The target was a phasin domain-containing protein from Streptomyces, possibly a single domain of it.

Target sequence: MSVIDKSTSRDAALQEAFSAEVDALYAQSACGEANAALQCALELRSFLAVAEEHLERVHNIAEADCQMGELSSDDLHRHDQWIEAAEANCDLYGSALDELLLTMPPPSHPNVPRAGPRPKVTATAPPAPPGPRAGAVQARRP

The binder was a 113-residue nanobody, numbered here sequentially along the chain and not by an antibody convention.

Starting sequence: QVQLQESGGGLVQAGGSLRLSCAASGNREPSMFVGWYRQAPGKEREFVAAISPREAHDYADSVKGRFTISRDNAKNTVYLQMNSLKPEDTAVYYCASHDRAYWGQGTQVTVSS

Folding the sequences together gives this model.
Amino acid sequence: MSVIDKSTSRDAALQEAFSAEVDALYAQSACGEANAALQCALELRSFLAVAEEHLERVHNIAEADCQMGELSSDDLHRHDQWIEAAEANCDLYGSALDELLLTMPPPSHPNVPRAGPRPKVTATAPPAPPGPRAGAVQARRP
Amino acid sequence: QVQLQESGGGLVQAGGSLRLSCAASGNREPSMFVGWYRQAPGKEREFVAAISPREAHDYADSVKGRFTISRDNAKNTVYLQMNSLKPEDTAVYYCASHDRAYWGQGTQVTVSS
């Protein structure tokens, strides 16, 4: 399932800001018709879609754990830690997208073509694009 | 620092099998949710399978019945057994943990027709 087919919590705000449906916005980007603000917004939306799906998968596995039998208090604490970590990732990308949409100037001209795709990322692609706190939460694990 | 390292990728004929490994290095492995994701060229990253420390698991519909996720807690390693491979399974496969914003480095799986 591609990120275009996934809903995100910011789709309504994105669609209002750019006056188009999400799939049309991705089509504009694919055709080279997206301005820089739209390209950045769609990159953040794509990371947000992956992060929100990951949070859903964390919930699914925690539920499957419950169906295997009685959970200890350590198991419940572990599930809380998983959910909190996954939610923090959603907040990272969601907040970055919120800030972009809030501070974005109105497009000066619609659908200016953009030069080619951005560079390929490595197999260890960073978890966050540049934005507030990009990479800040990757540091420590107890 | 904890690193996740994927291995086991390679070239295989359609209908064949591969086993991927996700090994955690470092001293911090107490309670990992581990998820496998994949990304084909020109496509977005998609979920494949996940496993809990209690070995509860979840699979994407596209791989159910063909892929099996498992873990060996003594080795801090999670495995993805991929059977009945199809050309559409061709992708870079990544593992990820819930308690870090890290992805592994990825391992290439190529399924030839």

The site was mostly helical, running from target V50 to N89, and included a connecting loop and the N-terminus. All structures and outcomes came from computational predictions assessed at the interface, and none was measured. Each candidate was built on and compared with the reference, the best design up to that point, which was initially the starting nanobody.

## Candidate 1

The substitutions were S to D at position 52 and A to L at position 56, both in CDR2. The variant was annotated as strongly affinity-lowering in the prediction. Binder S52 had hydrogen-bonded to target D65 and rested against W82, while binder A56 lay against target A64, D65 and M68. The candidate could not be placed reliably. An aspartate may have repelled D65, or leucine may have crowded the helix.

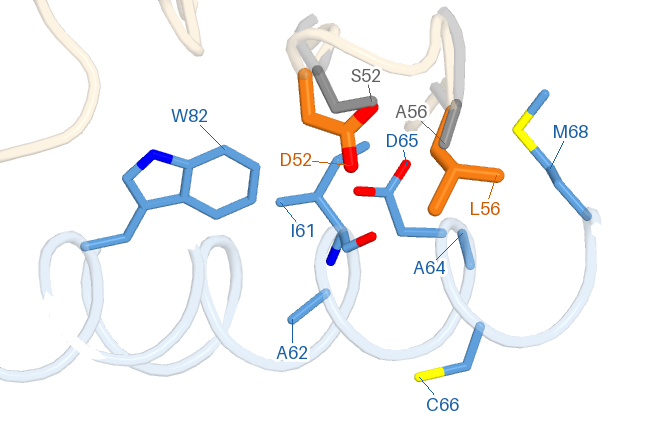
A56L and S52D are overlaid on the reference pose near target D65, M68 and W82, with old side chains gray, new ones orange and target residues blue. Each close-up shows one of several predicted models, with close polar atoms joined by dashes; a bond that most other predictions lack is treated as absent in the text.

## Candidate 2

With F to I at position 33 and D to R at position 58, predicted affinity was much lower. In CDR1, binder F33 had covered target H54, V58, I61 and W82. In CDR2, binder D58 had formed a salt bridge with target R57. No dependable pose emerged. Isoleucine offers less surface than an aromatic ring, and the arginine would have faced a like charge, so either could have been responsible.

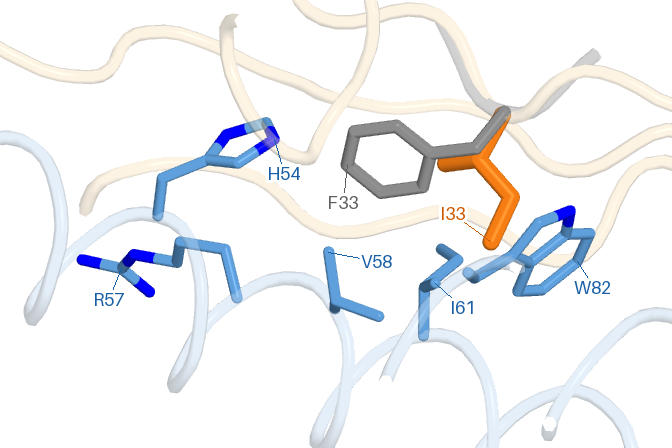
F33I is overlaid on the reference pose near target H54, V58, I61 and W82.

## Candidate 3

S to R at position 52, together with D to W at position 99, was flagged for a large predicted affinity loss. Binder D99, in CDR3, had only grazed target A85, and the new binding geometry was uncertain. Both an acidic and a basic replacement for binder S52 had now fared badly, suggesting a need for a small hydroxyl beside target D65 and W82, although neither was tested alone.

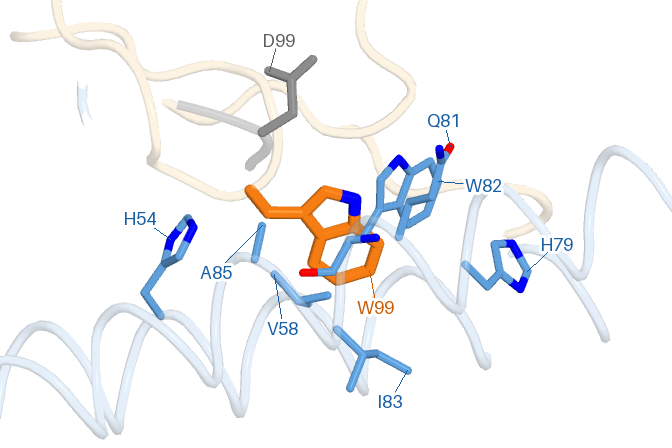
D99W is overlaid on the reference pose near target Q81, W82 and A85.

## Candidate 4

The variant with P to G at position 53 and A to N at position 56 was annotated as sharply lowering predicted affinity. Binder P53 had sat against target R78 and W82, and the candidate had no trustworthy placement. Glycine removed that ring and may have loosened CDR2. Asparagine, like leucine earlier, added bulk where the loop ran close to target A64 and D65.

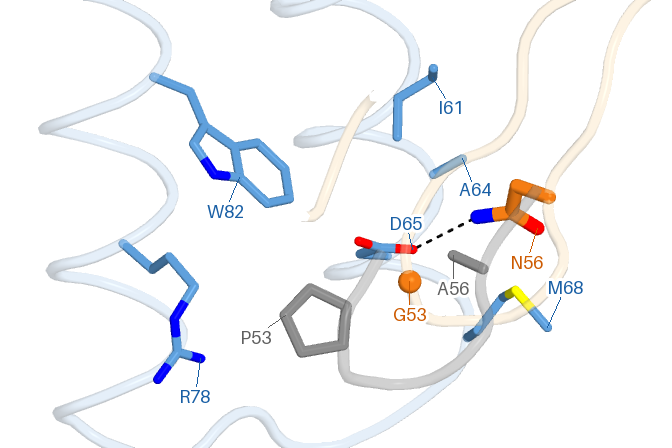
A56N and P53G are shown near target A64, D65, R78 and W82.

## Candidate 5

Once R to Q at position 100 and A to G at position 101 were in the sequence, modelled affinity fell steeply. Binder R100 had made no consistent contact, and binder A101 had just brushed target N89. These sparse contacts did not explain why the pose became unreliable. A change in the shape or flexibility of CDR3 was one possibility.

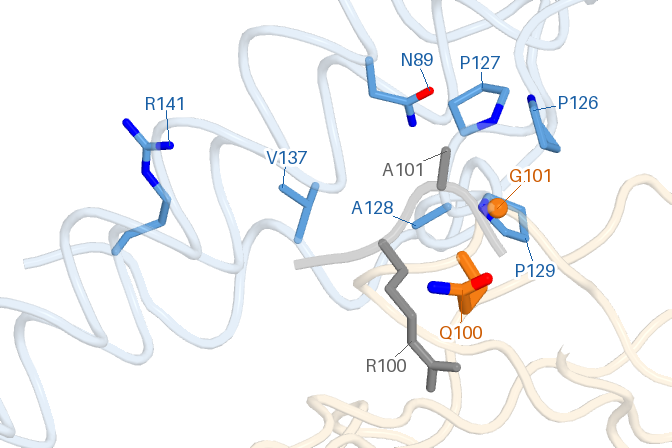
R100Q and A101G are shown with target N89, P126 to P129 and R141.

## Candidate 6

P to R at position 53 and D to E at position 99 drew a flag for predicted affinity loss. The complex was not modelled with confidence. As with glycine, arginine gave up the proline ring that had met target R78 and W82, and it also brought a positive charge near R78. The glutamate kept the charge at binder position 99 but lengthened the side chain, with an unknown share in the result.

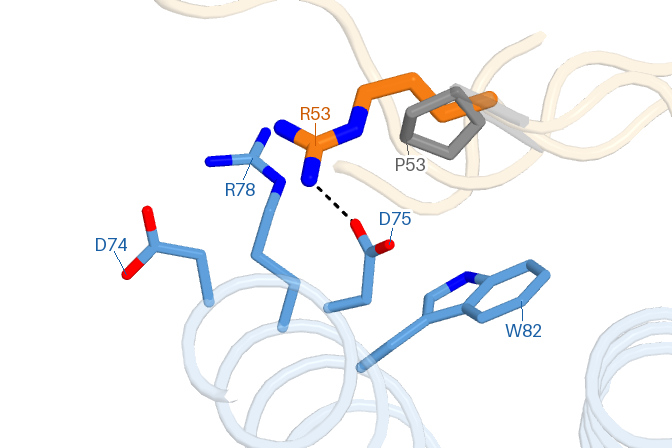
P53R is shown near target D74, D75, R78 and W82.

## Candidate 7

The variant carrying R to T at position 28 and F to I at position 33 was annotated as affinity-lowering by prediction. Binder R28, in CDR1, had no regular partner on the target, and the candidate's pose was unresolved. This was the second loss involving isoleucine at position 33, which pointed toward the phenylalanine ring as important for covering target V58, I61 and W82.

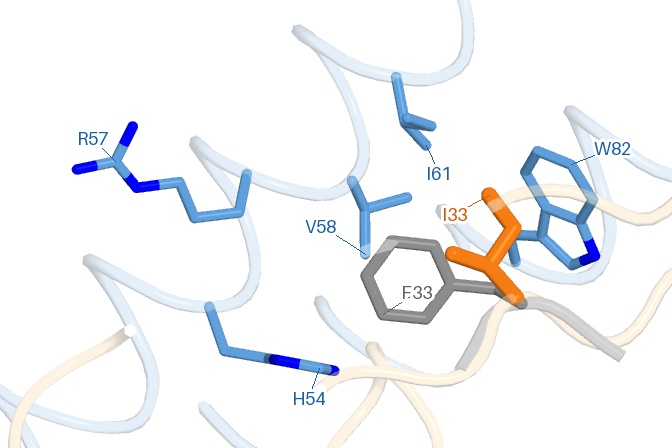
F33I is overlaid on the reference pose beside target H54, R57, V58, I61 and W82.

## Candidate 8

After R to S at position 54 and D to T at position 58, computed affinity was far lower. Binder R54 had paired with target D75, hydrogen-bonded to the backbone of D65 and lain along L71. Binder D58 had paired with target R57. No credible pose remained, plausibly because two short, neutral side chains could supply neither salt bridge.

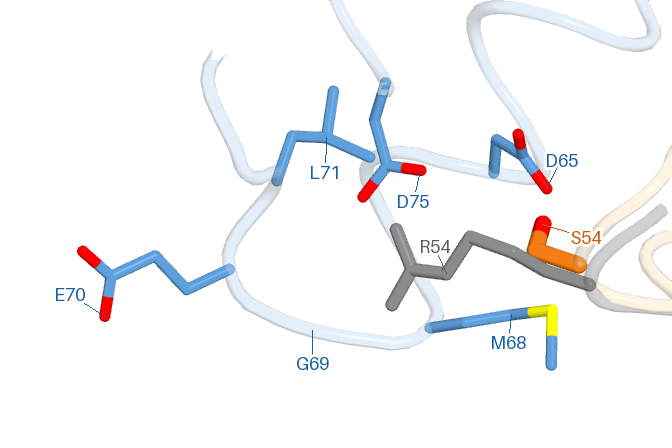
R54S is overlaid on the reference pose near target D65, L71 and D75.

## Candidate 9

R to E at position 28 and S to N at position 97 were flagged for a predicted affinity gain. Binder position 28 had no consistent contact before or after. At position 97 in CDR3, serine had also lacked one, whereas the asparagine made a backbone hydrogen bond with target H54. That bond may have helped, though the charge reversal at position 28 could have contributed indirectly. Both substitutions were carried into the new reference.

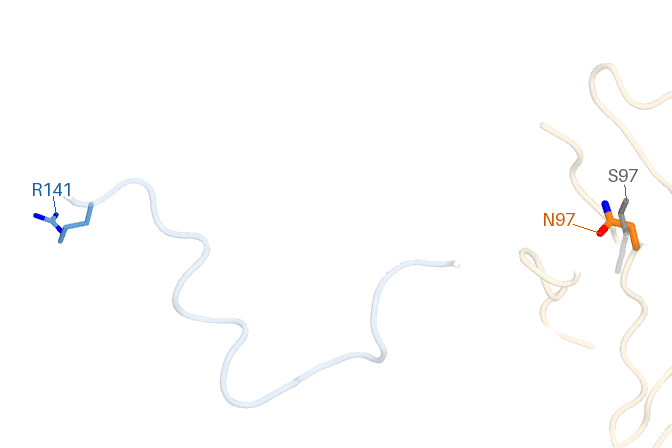
S97N is shown with target R141.

## Candidate 10

The variant with A to G at position 56 and Y to I at position 59 was annotated as strongly affinity-enhancing in the prediction. Where alanine had packed against target A64, D65 and M68, binder G56 made a backbone hydrogen bond to D65. Binder I59 lightly touched target R57, while the tyrosine had made no lasting contact.

The pose shifted. Framework residue E44 of the binder gained hydrogen bonds to target S2 and the backbone of V3, while binder Y37 and N97 lost their bonds to target H54. Removing the methyl group may have let CDR2 settle closer to the helix, consistent with the losses seen with leucine and asparagine, but the isoleucine's role was not separated. This candidate became the reference, keeping both substitutions.

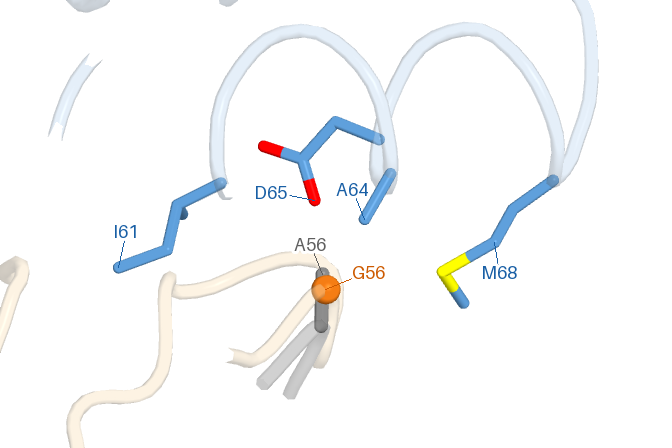
A56G is shown near target I61, A64, D65 and M68.

## Candidate 11

With H to R at position 57 and D to L at position 58, expected affinity was much lower. Binder H57 had only skimmed target I61 and A64. In the shifted reference, binder D58 combined its salt bridge to target R57 with a hydrogen bond to N60 and packing against N60 and I61. The candidate could not be positioned with confidence. Leucine could make neither polar interaction, which seemed the likelier cause.

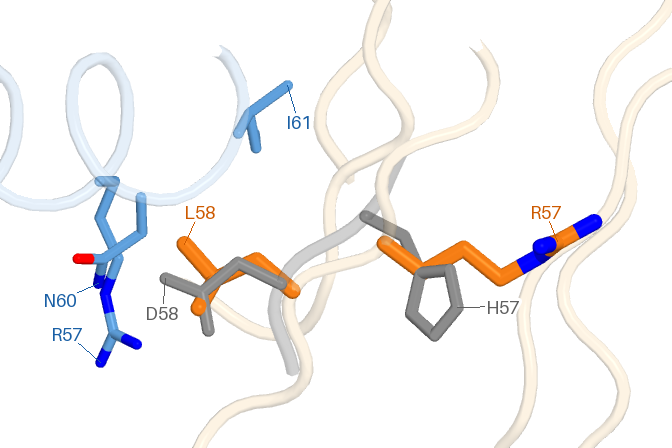
D58L and H57R are overlaid on the reference pose near target R57, N60 and I61.

## Candidate 12

A to K at position 50 and R to L at position 100 raised a flag for a large predicted affinity loss. Binder A50, in CDR2, had been in marginal contact with target I61, and binder R100 lay against target H54 in the reference. No reliable complex was obtained. A long, charged lysine may have fitted poorly beside the hydrophobic I61, and leucine lacked the arginine's reach and charge.

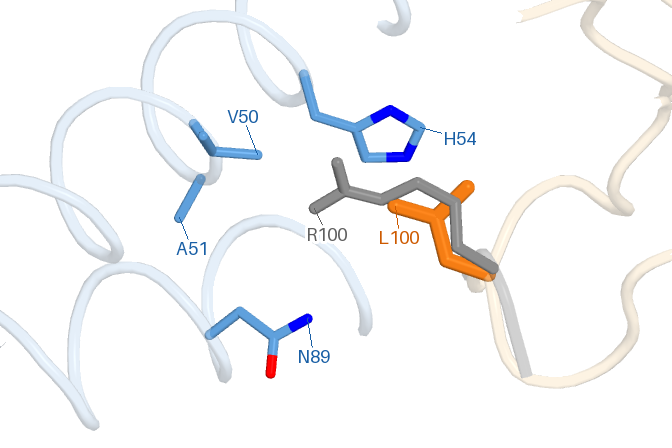
R100L is overlaid on the reference pose near target V50, A51, H54 and N89.

## Candidate 13

The variant with H to S at position 98 and R to M at position 100 was annotated as lowering predicted affinity. Binder S98 kept the histidine's backbone hydrogen bond to target H54 and its contact with W82, and binder M100 still rested on H54. The contacts therefore did not account for the loss, although all three replacements for binder R100 had removed a positive charge and accompanied a decline.

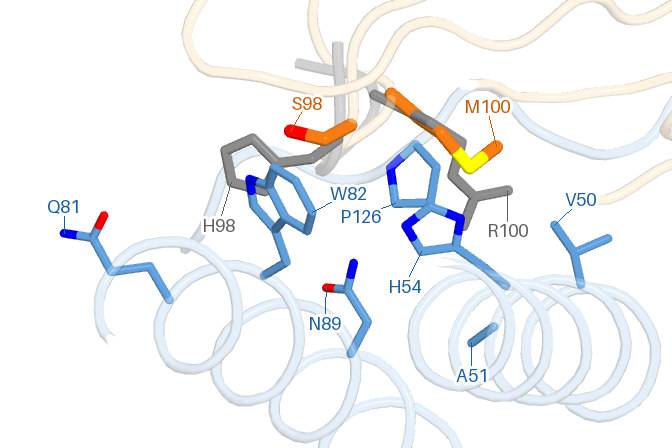
H98S and R100M are shown near target H54, Q81, W82 and N89.

## Candidate 14

Once E to M at position 29 and D to E at position 58 were introduced, predicted affinity dropped sharply. Binder position 29, in CDR1, had no stable contact in either form. Binder E58 kept the hydrogen bond to target N60 but lost the salt bridge with R57 and the packing on I61, and the pose moved. Taken with the arginine, threonine and leucine variants, this suggested that aspartate's length mattered as well as its charge.

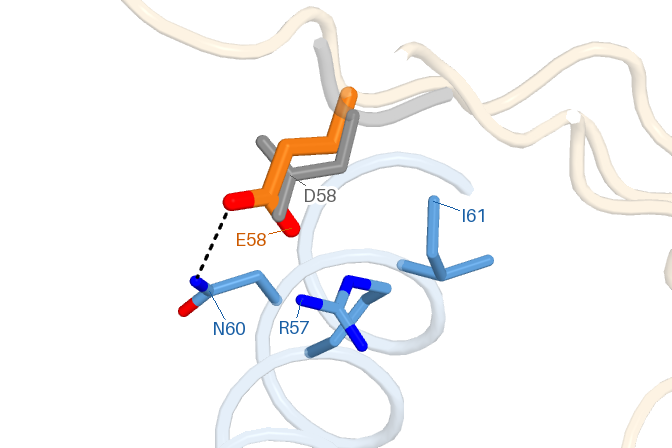
D58E is shown near target R57, N60 and I61.

## Candidate 15

E to Q at position 29 and D to L at position 99 were flagged for a large loss of computed affinity. Binder Q29 stayed clear of the target, like the glutamate, and binder L99 grazed target A85 as the aspartate had. Farther away, binder E44 lost its hydrogen bond to target S2. The local contacts offered little explanation for so large an effect.

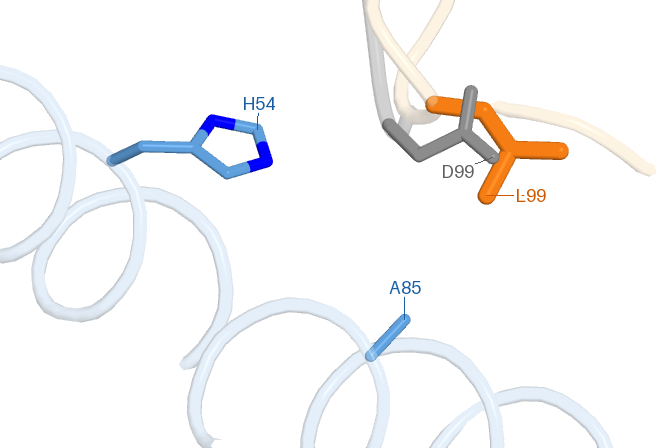
D99L is shown near target H54 and A85.

## Overall result

The best design was candidate 10, which carried R to E at position 28, A to G at position 56, Y to I at position 59 and S to N at position 97. Its interface was modelled confidently, and its predicted binding was far better than that of the starting nanobody.

Final sequence: QVQLQESGGGLVQAGGSLRLSCAASGNEEPSMFVGWYRQAPGKEREFVAAISPREGHDIADSVKGRFTISRDNAKNTVYLQMNSLKPEDTAVYYCANHDRAYWGQGTQVTVSS

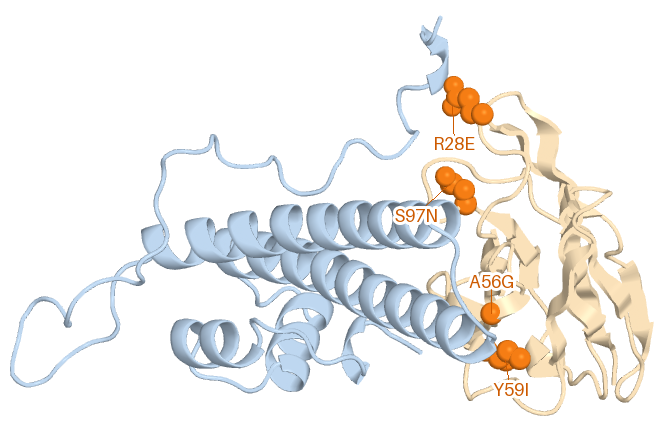
The final complex is shown with the target pale blue, the binder pale orange and the side chains that differ from the start as orange spheres.

## What the target wanted

Since substitutions came in pairs, preferences at single positions remained inferences. The predictions favored an aromatic ring at binder position 33 over target H54, V58, I61 and W82, with binder P53 and H98 also covering W82. Around target D65 they favored a small hydroxyl at binder position 52 and glycine at 56. Two salt bridges flanked this region, from binder R54 to target D75 and from the short binder D58 to target R57. In the framework, binder F47 lay against target R57 and binder E44 and E46 held the target's N-terminus, though none of the three was varied.

The predictions disfavored added bulk at binder positions 50, 52 and 56, loss of the rings at 33 and 53, shortening R54, and every tested replacement for D58. They also favored retaining binder E29, D99 and R100, whose few or absent contacts did not mean that they could be changed freely.